Side-chain swaps in a minibinder against a bacterial beta-hydroxyacyl-ACP dehydratase

Target dehydratase: MRFFLVDRILELEPPKRIVGVKNLSLAEEYLADHFPAYPVLPGVMMLEALVQTAAWLVRASTDFQKGLILLREARNVRYGSFVRPGGQLQMDVSAIEIGEAETRFKAVGRCEGQVAVQAKLTLEHLNVADEDANRADVDAALGPFWRERFQLVGGPQALGARPRTTTEHPSF

Starting minibinder, 71 residues: MSIEEQVEEIAEEIRRVFGERNVALKFRIYRLPDGELNVMAARDAEEIDSMVAEEVEDPEPLAEVTIERRR

Predicted structure:
């Protein structure tokens, strides 16, 4: 994977929903080409940020037992507001239909409350060994790799967050 | 920025972001009746055609990018 676009996971409710963020910096290499006088987060990078956010939901929901998570289908990808350097894209992804080998999602990216990108996605989730039994070692390596990264982006904290109750006795 | 320039930039971005994936995908870019751009992706054109029939009146894409599976 060439770009790691989810900087932090803010909310995580397996198997149904995840919220993550991508911060945009002027230091990002691809802004040199898009657009030198008017740098903005490219639309396809926003789509990829939604895909990577959805992949985190699959990883957490399957306890990292799927080594390979691939975009299978993107439906109605639409772009809205621009995200400029110093801005933050918030990725809000919900599972619509969860299968053994693929999951469908609705996904929205927002900046300052405005929709910047939206899509329906299907991710395929499998193990490399499913297509090539001699490659099970790849699957075994991918789980620990993604678990370590999950910690870097605040996954355990987001997963451990409790819903705030509205009762007056929250300390029980 | 013209529509043609926006479409060409999206196509270039697709190649940059997805071109090194070991998955075959086809992307098509459409203009919706409201004038906004729409991107669809699937394994092949037939699957995209099925999706487009539900969402757009004119099925002719402005651009297509095919990402080939690497061996």
């Amino acid at each position: 994977m060439r770009f790691f676009l989810v900087d932090r996971i803010l909310e995580l409710e397996p198997p149904k929903r995840i919220v993550g963020v991508k911060n945009l910096s002027l230091a990002e290499e691809y802004l040199a080409d898009h657009f030198p006088a008017y740098p903005v987060l490219p639309g396809v990078m926003m789509l990829e940020a939604l895909v990577q956010t959805a992949a985190w939901l699959v990883r957490a929901s399957t306890d990292f037992q799927k080594g390979l998570i691939l975009l299978r289908e993107a439906r109605n990808v639409r772009y809205g507001s621009f995200v400029r350097p110093g801005g933050q894209l918030q990725m809000d992804v919900s599972a619509i239909e969860i299968g053994e080998a693929e999951t469908r999602f609705k996904a929205v990216g927002r900046c300052e409350g405005q929709v910047a990108v939206q899509a329906k996605l299907t991710l395929e989730h499998l193990n490399v060994a499913d297509e090539d039994a001699n490659r099970a070692d790849v699957d075994a390596a991918l789980g620990p790799f993604w678990r370590e990264r999950f910690q870097l982006v605040g996954g355990p904290q987001a997963l451990g967050a409790r819903p705030r109750t509205t009762t007056e006795h929250p300390s029980f | 920025m013209s529509i043609e320039e926006q479409v060409e930039e999206i196509a270039e971005e697709i190649r940059r972001v997805f071109g090194e994936r070991n998955v075959a995908l086809k992307f098509r870019i459409y203009r919706l009746p409201d004038g906004e751009l729409n991107v669809m992706a699937a394994r092949d054109a037939e699957e995209i055609d099925s999706m487009v029939a539900e969402e757009v009146e004119d099925p002719e894409p402005l651009a297509e990018v095919t990402i080939e599976r690497r061996r």

The site had two main parts. The binder's first helix lay against a largely nonpolar patch around target P42, V44, M45 and L47, bordered by H34, F35 and E48. The binder's second strand paired with a target strand running through R72, E73, A74, R75, N76, V77 and R78, a stretch rich in charged side chains. Every structure and binding outcome described here was computed rather than measured. Each variant was built from, and compared with, the reference: the best design up to that point.

1. The first variant was E9->Y/R43->Y/E47->D/R69->I. Binder E9 had rested against target H34 and F35, while R43, E47 and R69 had formed salt bridges with target E124, R72 and E131, respectively. The swaps yielded a binder predicted to grip the target far less firmly than the starting design. No reliable pose emerged. Disturbing several charge pairs at once may have been costly, but no single swap could be blamed.

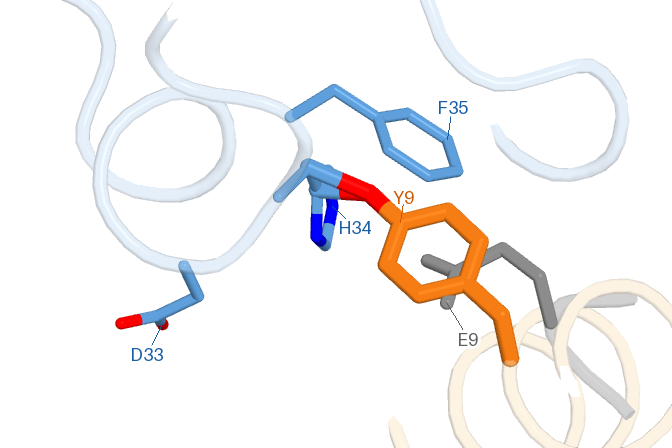
The E9->Y swap beside target D33, H34 and F35, with the old side chain in gray, the new one in orange and target residues in blue. Throughout, dashed lines are the polar contacts of just the one model drawn; the description keeps to bonds found in a majority of the models.

2. E9->K reversed the charge of the binder glutamate that lay against target H34 and F35. The prediction marked this as probably a worse binder. The lysine made a hydrogen bond to the backbone of target D33 but left both aromatic rings, which suggested that the new bond did not repay the lost packing.

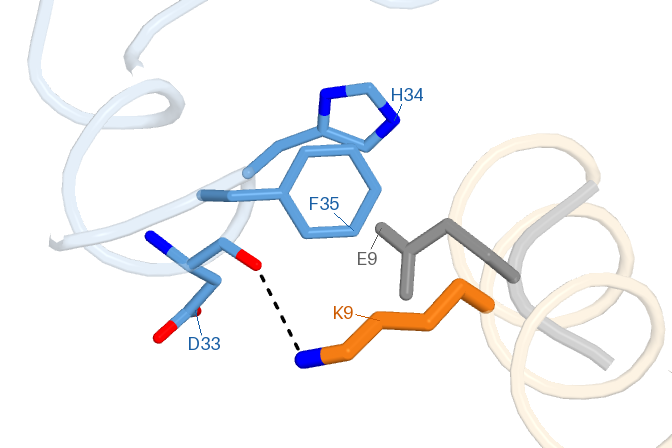
The E9->K swap with target D33, H34 and F35.

3. E13->W replaced a glutamate in the binder's first helix that had touched target P42 and V44 and hydrogen-bonded to H34 and the V44 backbone. This swap was predicted to favor binding, and the variant became the reference. The tryptophan spread across target Y30, H34, P42, V44 and M45. Its broad ring probably suited this aromatic and nonpolar surface better than a carboxylate, which is costly to take out of water.

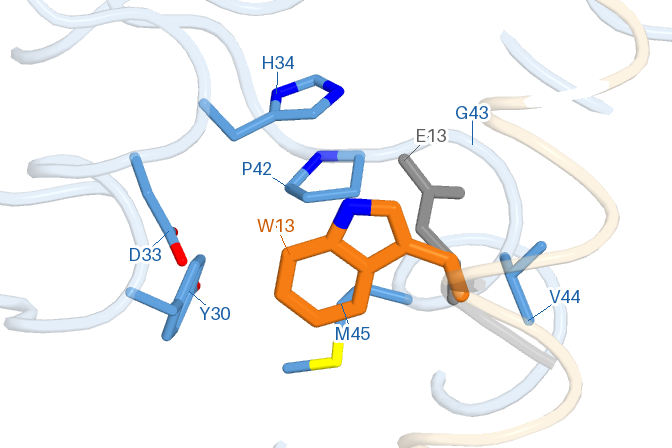
The E13->W swap among target Y30, H34, P42, V44 and M45.

4. R21->I removed the arginine just past the binder's first helix, which had formed a salt bridge with target E48. The resulting binder was expected to hold the target far less firmly than the reference. It could not be placed with confidence. Isoleucine is short and uncharged, so the loss of the charge pair was a likely cause.

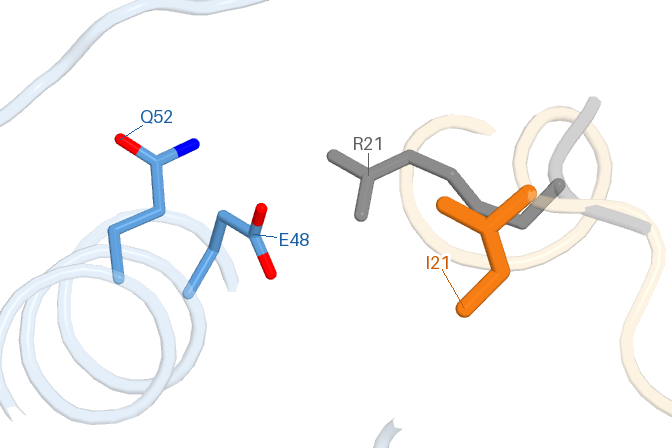
The R21->I swap, overlaid on the reference pose, near target E48 and Q52.

5. N38->D put a charge on the binder's second strand, where the asparagine had touched and hydrogen-bonded to target N76. The modelling pointed to a weaker binder. The aspartate still touched target N76, and gained a salt bridge with R78 and a hydrogen bond to the V77 backbone. Elsewhere, however, binder I10 lost target Y79, and binder M40 lost target R75 and N76. In this setting, the polar gains apparently came at the expense of packing.

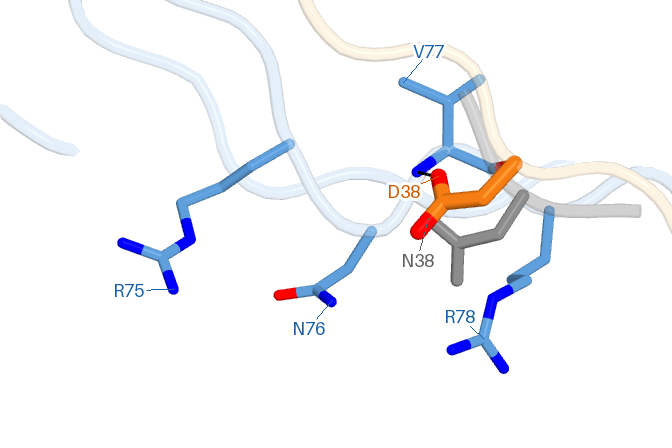
The N38->D swap beside target R75, N76, V77 and R78.

6. Next came L32->I/L37->R/A42->P/R43->K. Binder L32 had grazed target R78, L37 had grazed V77 and R78, and A42 had grazed R72. Binder R43 had lain against target R72 while pairing with E124. Together the swaps were predicted to disfavor binding strongly, and no dependable pose was found. Proline may have distorted the pairing strand, or the new arginine may have been repelled by target R78, but neither was tested alone.

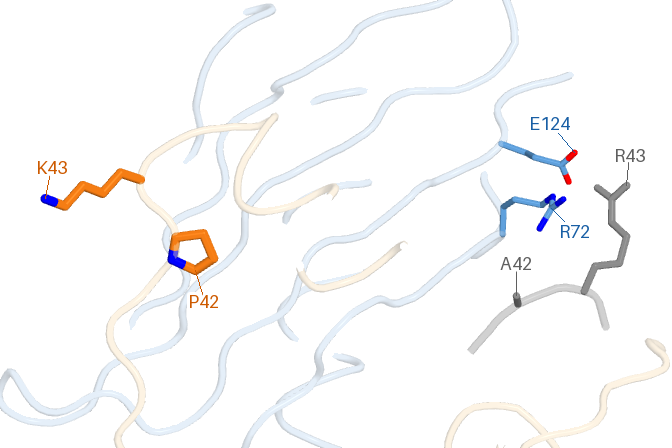
The R43->K and A42->P swaps, overlaid on the reference pose, with target R72 and E124.

7. I10->F/E20->T/L25->K/E36->D spanned helix, loop and strands. Binder I10 had touched target Y79, L25 had lain against target L71 and R72, E36 had only brushed target Y79, and E20 had no lasting partner. The computed grip was far weaker than that of the reference. Binder F10 reached target V44, L47, V77 and Y79, while K25 and D36 formed salt bridges with target E124 and R78, respectively. But K25 sat near the like charge of target R72, and the whole binder shifted: its L37 now paired with the target backbone, its W13 lost target Y30 and H34, and its E9 lost H34. The new contacts probably failed to make up for unseating the first helix.

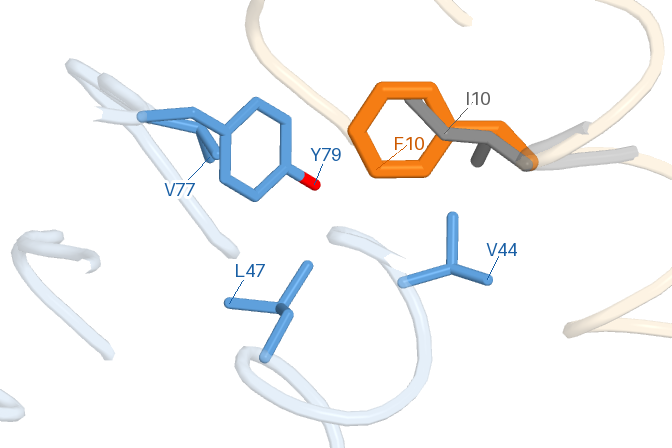
The I10->F swap with target V44, L47, V77 and Y79, the old binder overlaid on the new pose.

8. W13->E/N38->D/R43->L/M51->I changed the binder's tryptophan on the nonpolar patch, its asparagine on target N76, its arginine by target R72 and E124, and its methionine on target E73 and R75. The prediction was of a much poorer binder, with no trustworthy pose. Undoing the tryptophan swap of variant 3 likely contributed, although the other changes could have added to the loss.

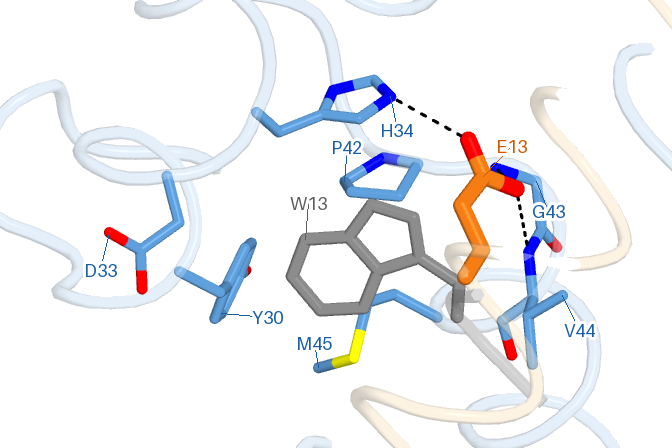
The W13->E swap among target Y30, H34, P42, V44 and M45.

9. V17->K altered a valine in the binder's first helix that had nestled against target V44, M45 and E48. In the model, this swap worked heavily against binding and left the binder's placement uncertain. Although target E48 offered an opposite charge, a long, charged lysine probably could not fit where a compact nonpolar group had sat.

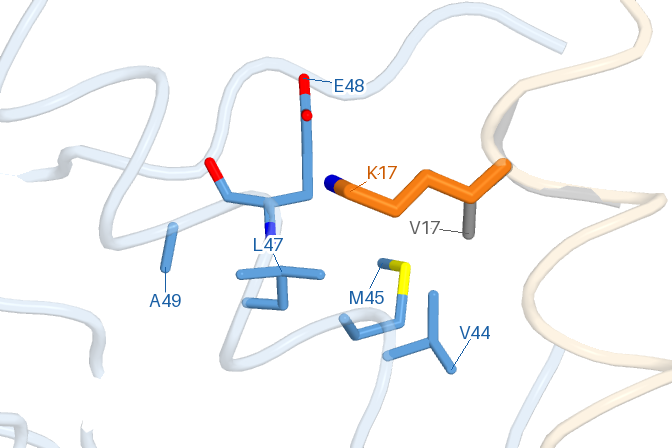
The V17->K swap, overlaid on the reference pose, near target V44, M45, L47 and E48.

10. A41->Q enlarged a residue in the binder's second strand whose backbone had hydrogen-bonded to that of target A74. It yielded a binder predicted to grip far less firmly, with no convincing pose. Glutamine can make the same backbone bond as alanine, so the likelier trouble was a larger side chain keeping the two strands apart.

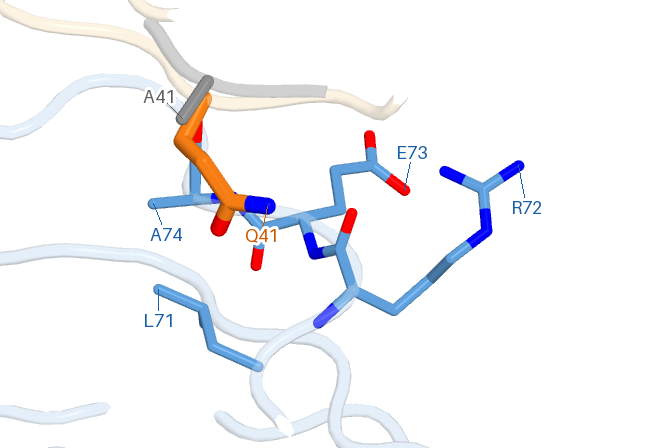
The A41->Q swap, overlaid on the reference pose, beside target L71, R72, E73 and A74.

11. L32->F/N38->D/R43->Q/E47->K changed the face that met the target strand. Binder L32 had brushed target R78, N38 had bonded to target N76, R43 had paired with target E124 while lying against R72, and E47 had paired with that same R72. The prediction indicated a better binder, and this became the reference, with W13 retained. Binder D38 kept the bond to target N76 and added a salt bridge with R78. Binder Q43 touched target R72 without a like charge, K47 paired with target E73, and F32 made only glancing contact. Binder M51 lost target E73, and R69 came near target R72. A better overall match of charges was plausible, but no one swap earned the credit. Since N38->D had fared worse alone, its partners seemed to offset or alter its effect.

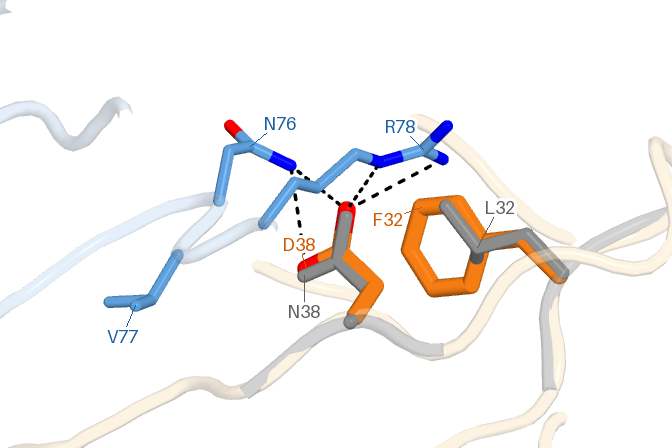
The N38->D and L32->F swaps with target N76, V77 and R78.

12. Q43->R restored the arginine in the binder loop where glutamine had leaned on target R72. Its predicted influence on binding was about neutral, and the reference kept Q43. The arginine also lay against target R72 despite their shared charge. Relief of that repulsion was therefore unlikely to explain the gain in variant 11.

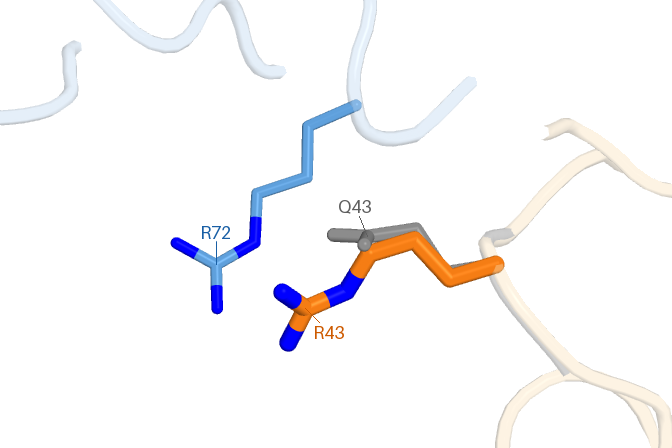
The Q43->R swap beside target R72.

13. W13->E/R21->K/A42->R/Q43->L replaced the binder's tryptophan on the nonpolar patch, the arginine paired with target E48, an alanine skimming target R72 and E73, and the glutamine on target R72. The modelled hold on the target was much weaker, and no clear pose emerged. Losing the tryptophan was again a reasonable suspect, as was placing an arginine near target R72, but their effects could not be separated.

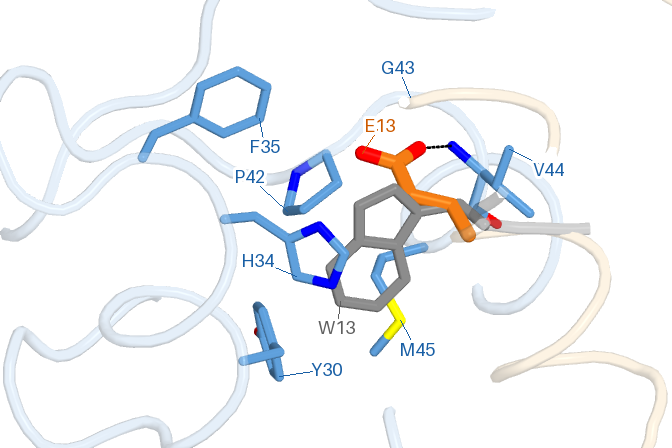
The W13->E swap with target Y30, H34, F35, P42, V44 and M45.

14. L25->W/A41->F/Q43->D/R69->N followed. Binder L25 had touched target L71 and R72, A41 had paired with the backbone of target A74, Q43 had touched target R72, and R69 had bridged to target E131. This was computed to be a far worse binder, and it could not be positioned reliably. Two large rings may have crowded the strand pairing, in keeping with the result for glutamine at binder position 41.

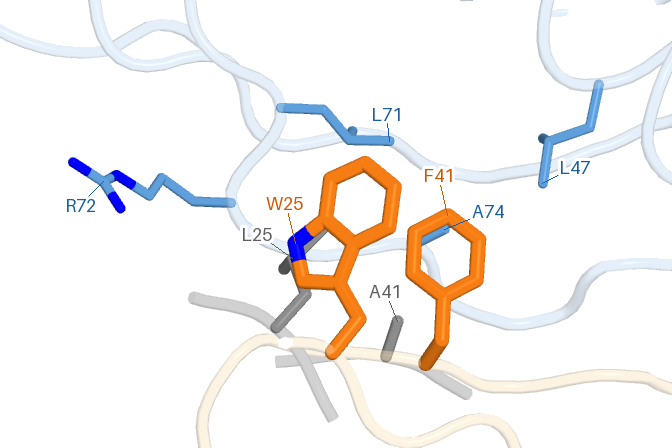
The A41->F and L25->W swaps near target L47, L71, R72 and A74.

15. E9->Y/L37->D/M40->H/E54->W involved both helices and the second strand. Binder E9 had hydrogen-bonded to target H34, L37 had grazed target V77 and R78, M40 had covered target R75 and N76, and E54 had paired with target R75. The combination was predicted to disfavor binding sharply, and gave no credible pose. Changing two partners of target R75 may have mattered. E9->Y had also appeared in variant 1, but never alone, so its share remained unknown.

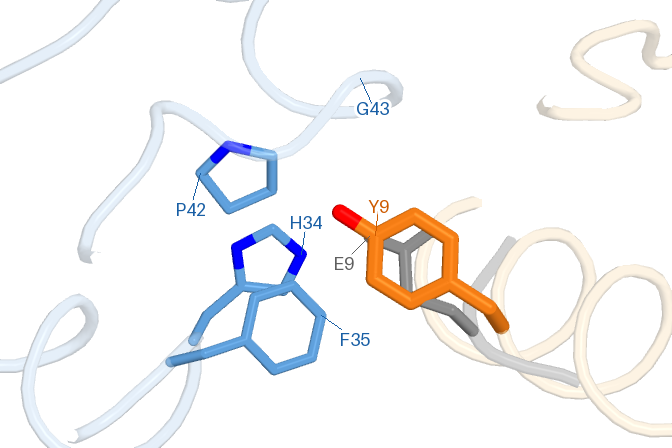
The E9->Y swap, overlaid on the reference pose, with target H34, F35, P42 and G43.

16. M51->A shortened a methionine in the binder's second helix that had rested on target R75. The result was expected to grip far less firmly than the reference. Alanine still touched target R75, but binder D38 lost its hydrogen bond to target N76 and its salt bridge with R78, and binder L25 lost target R72. Binder F32 settled against target R78, while D38 and Q43 found new bonds to the target backbone. The local contact did not explain so large a drop; the methionine may have braced the surrounding interface.

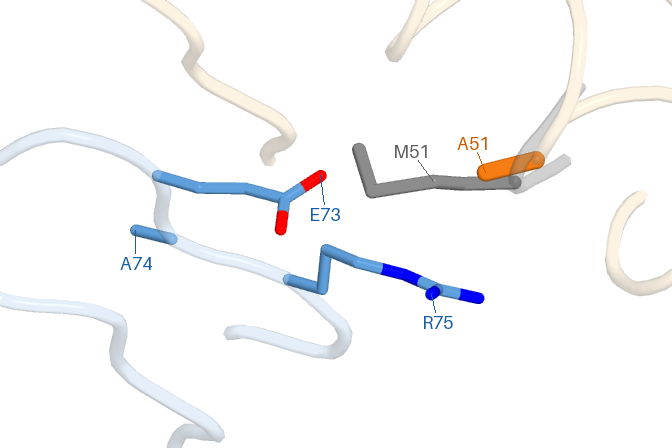
The M51->A swap beside target E73, A74 and R75.

17. W13->I/I14->F/E36->M/A42->K altered both parts of the interface. Binder W13 had covered the nonpolar patch and I14 had touched target V44, while E36 had skimmed target R78 and A42 had skimmed target R72 and E73. The prediction marked this as probably a far worse binder, with no settled pose. Moving the aromatic bulk one place along the helix may have spoiled the fit, though the strand swaps could also have been responsible.

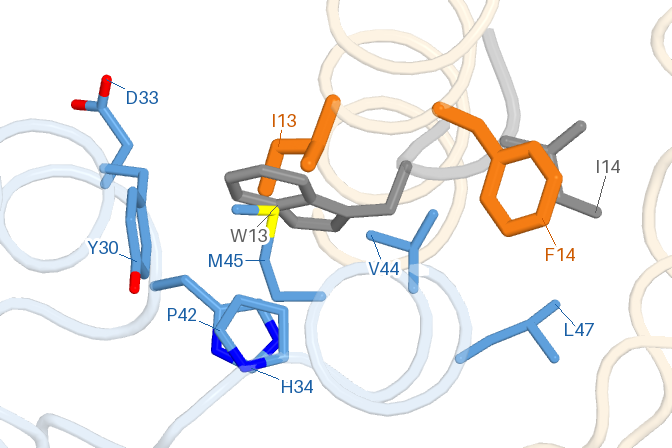
The W13->I and I14->F swaps among target Y30, H34, P42, V44, M45 and L47.

The best design overall was variant 11, carrying E13->W/L32->F/N38->D/R43->Q/E47->K. It was predicted to bind far better than the start, with a confidently modelled interface.

Final sequence: MSIEEQVEEIAEWIRRVFGERNVALKFRIYRFPDGELDVMAAQDAEKIDSMVAEEVEDPEPLAEVTIERRR

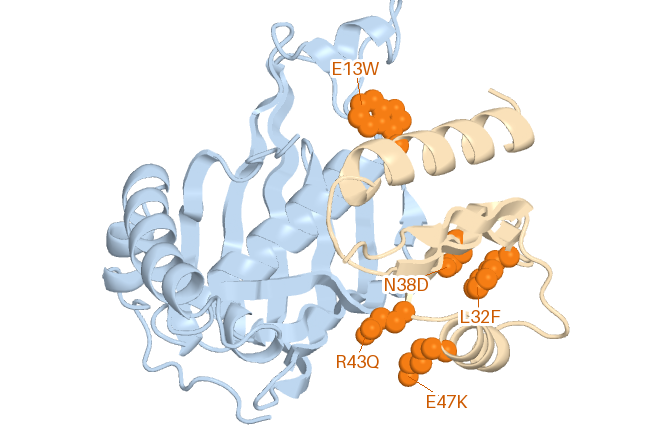
The whole final complex, with the target in pale blue, the binder in pale orange and the side chains that differ from the start as orange spheres.

On the target's nonpolar patch, the predictions favored a broad aromatic side chain at binder position 13, the only site where a lone swap helped. Beside it, binder I14, V17 and F18 gathered around target V44, with compact valine much preferred to lysine at 17. At the rim, the predictions favored glutamate over lysine at binder position 9, against target H34, and an arginine at 21 to pair with target E48.

Along the target strand, the favored design paired backbones through binder V39 and a small A41, and laid the long, flexible M40 and M51 against target R75. Binder D34 and D38 met target R78, E54 and E55 met target R75, and K47 met target E73, although D38 and K47 were favored only as part of a group. Binder position 43 accepted either glutamine or arginine. The predictions argued against bulk at binder position 41, trimming 51 to alanine, and new polar contacts gained at the cost of existing packing.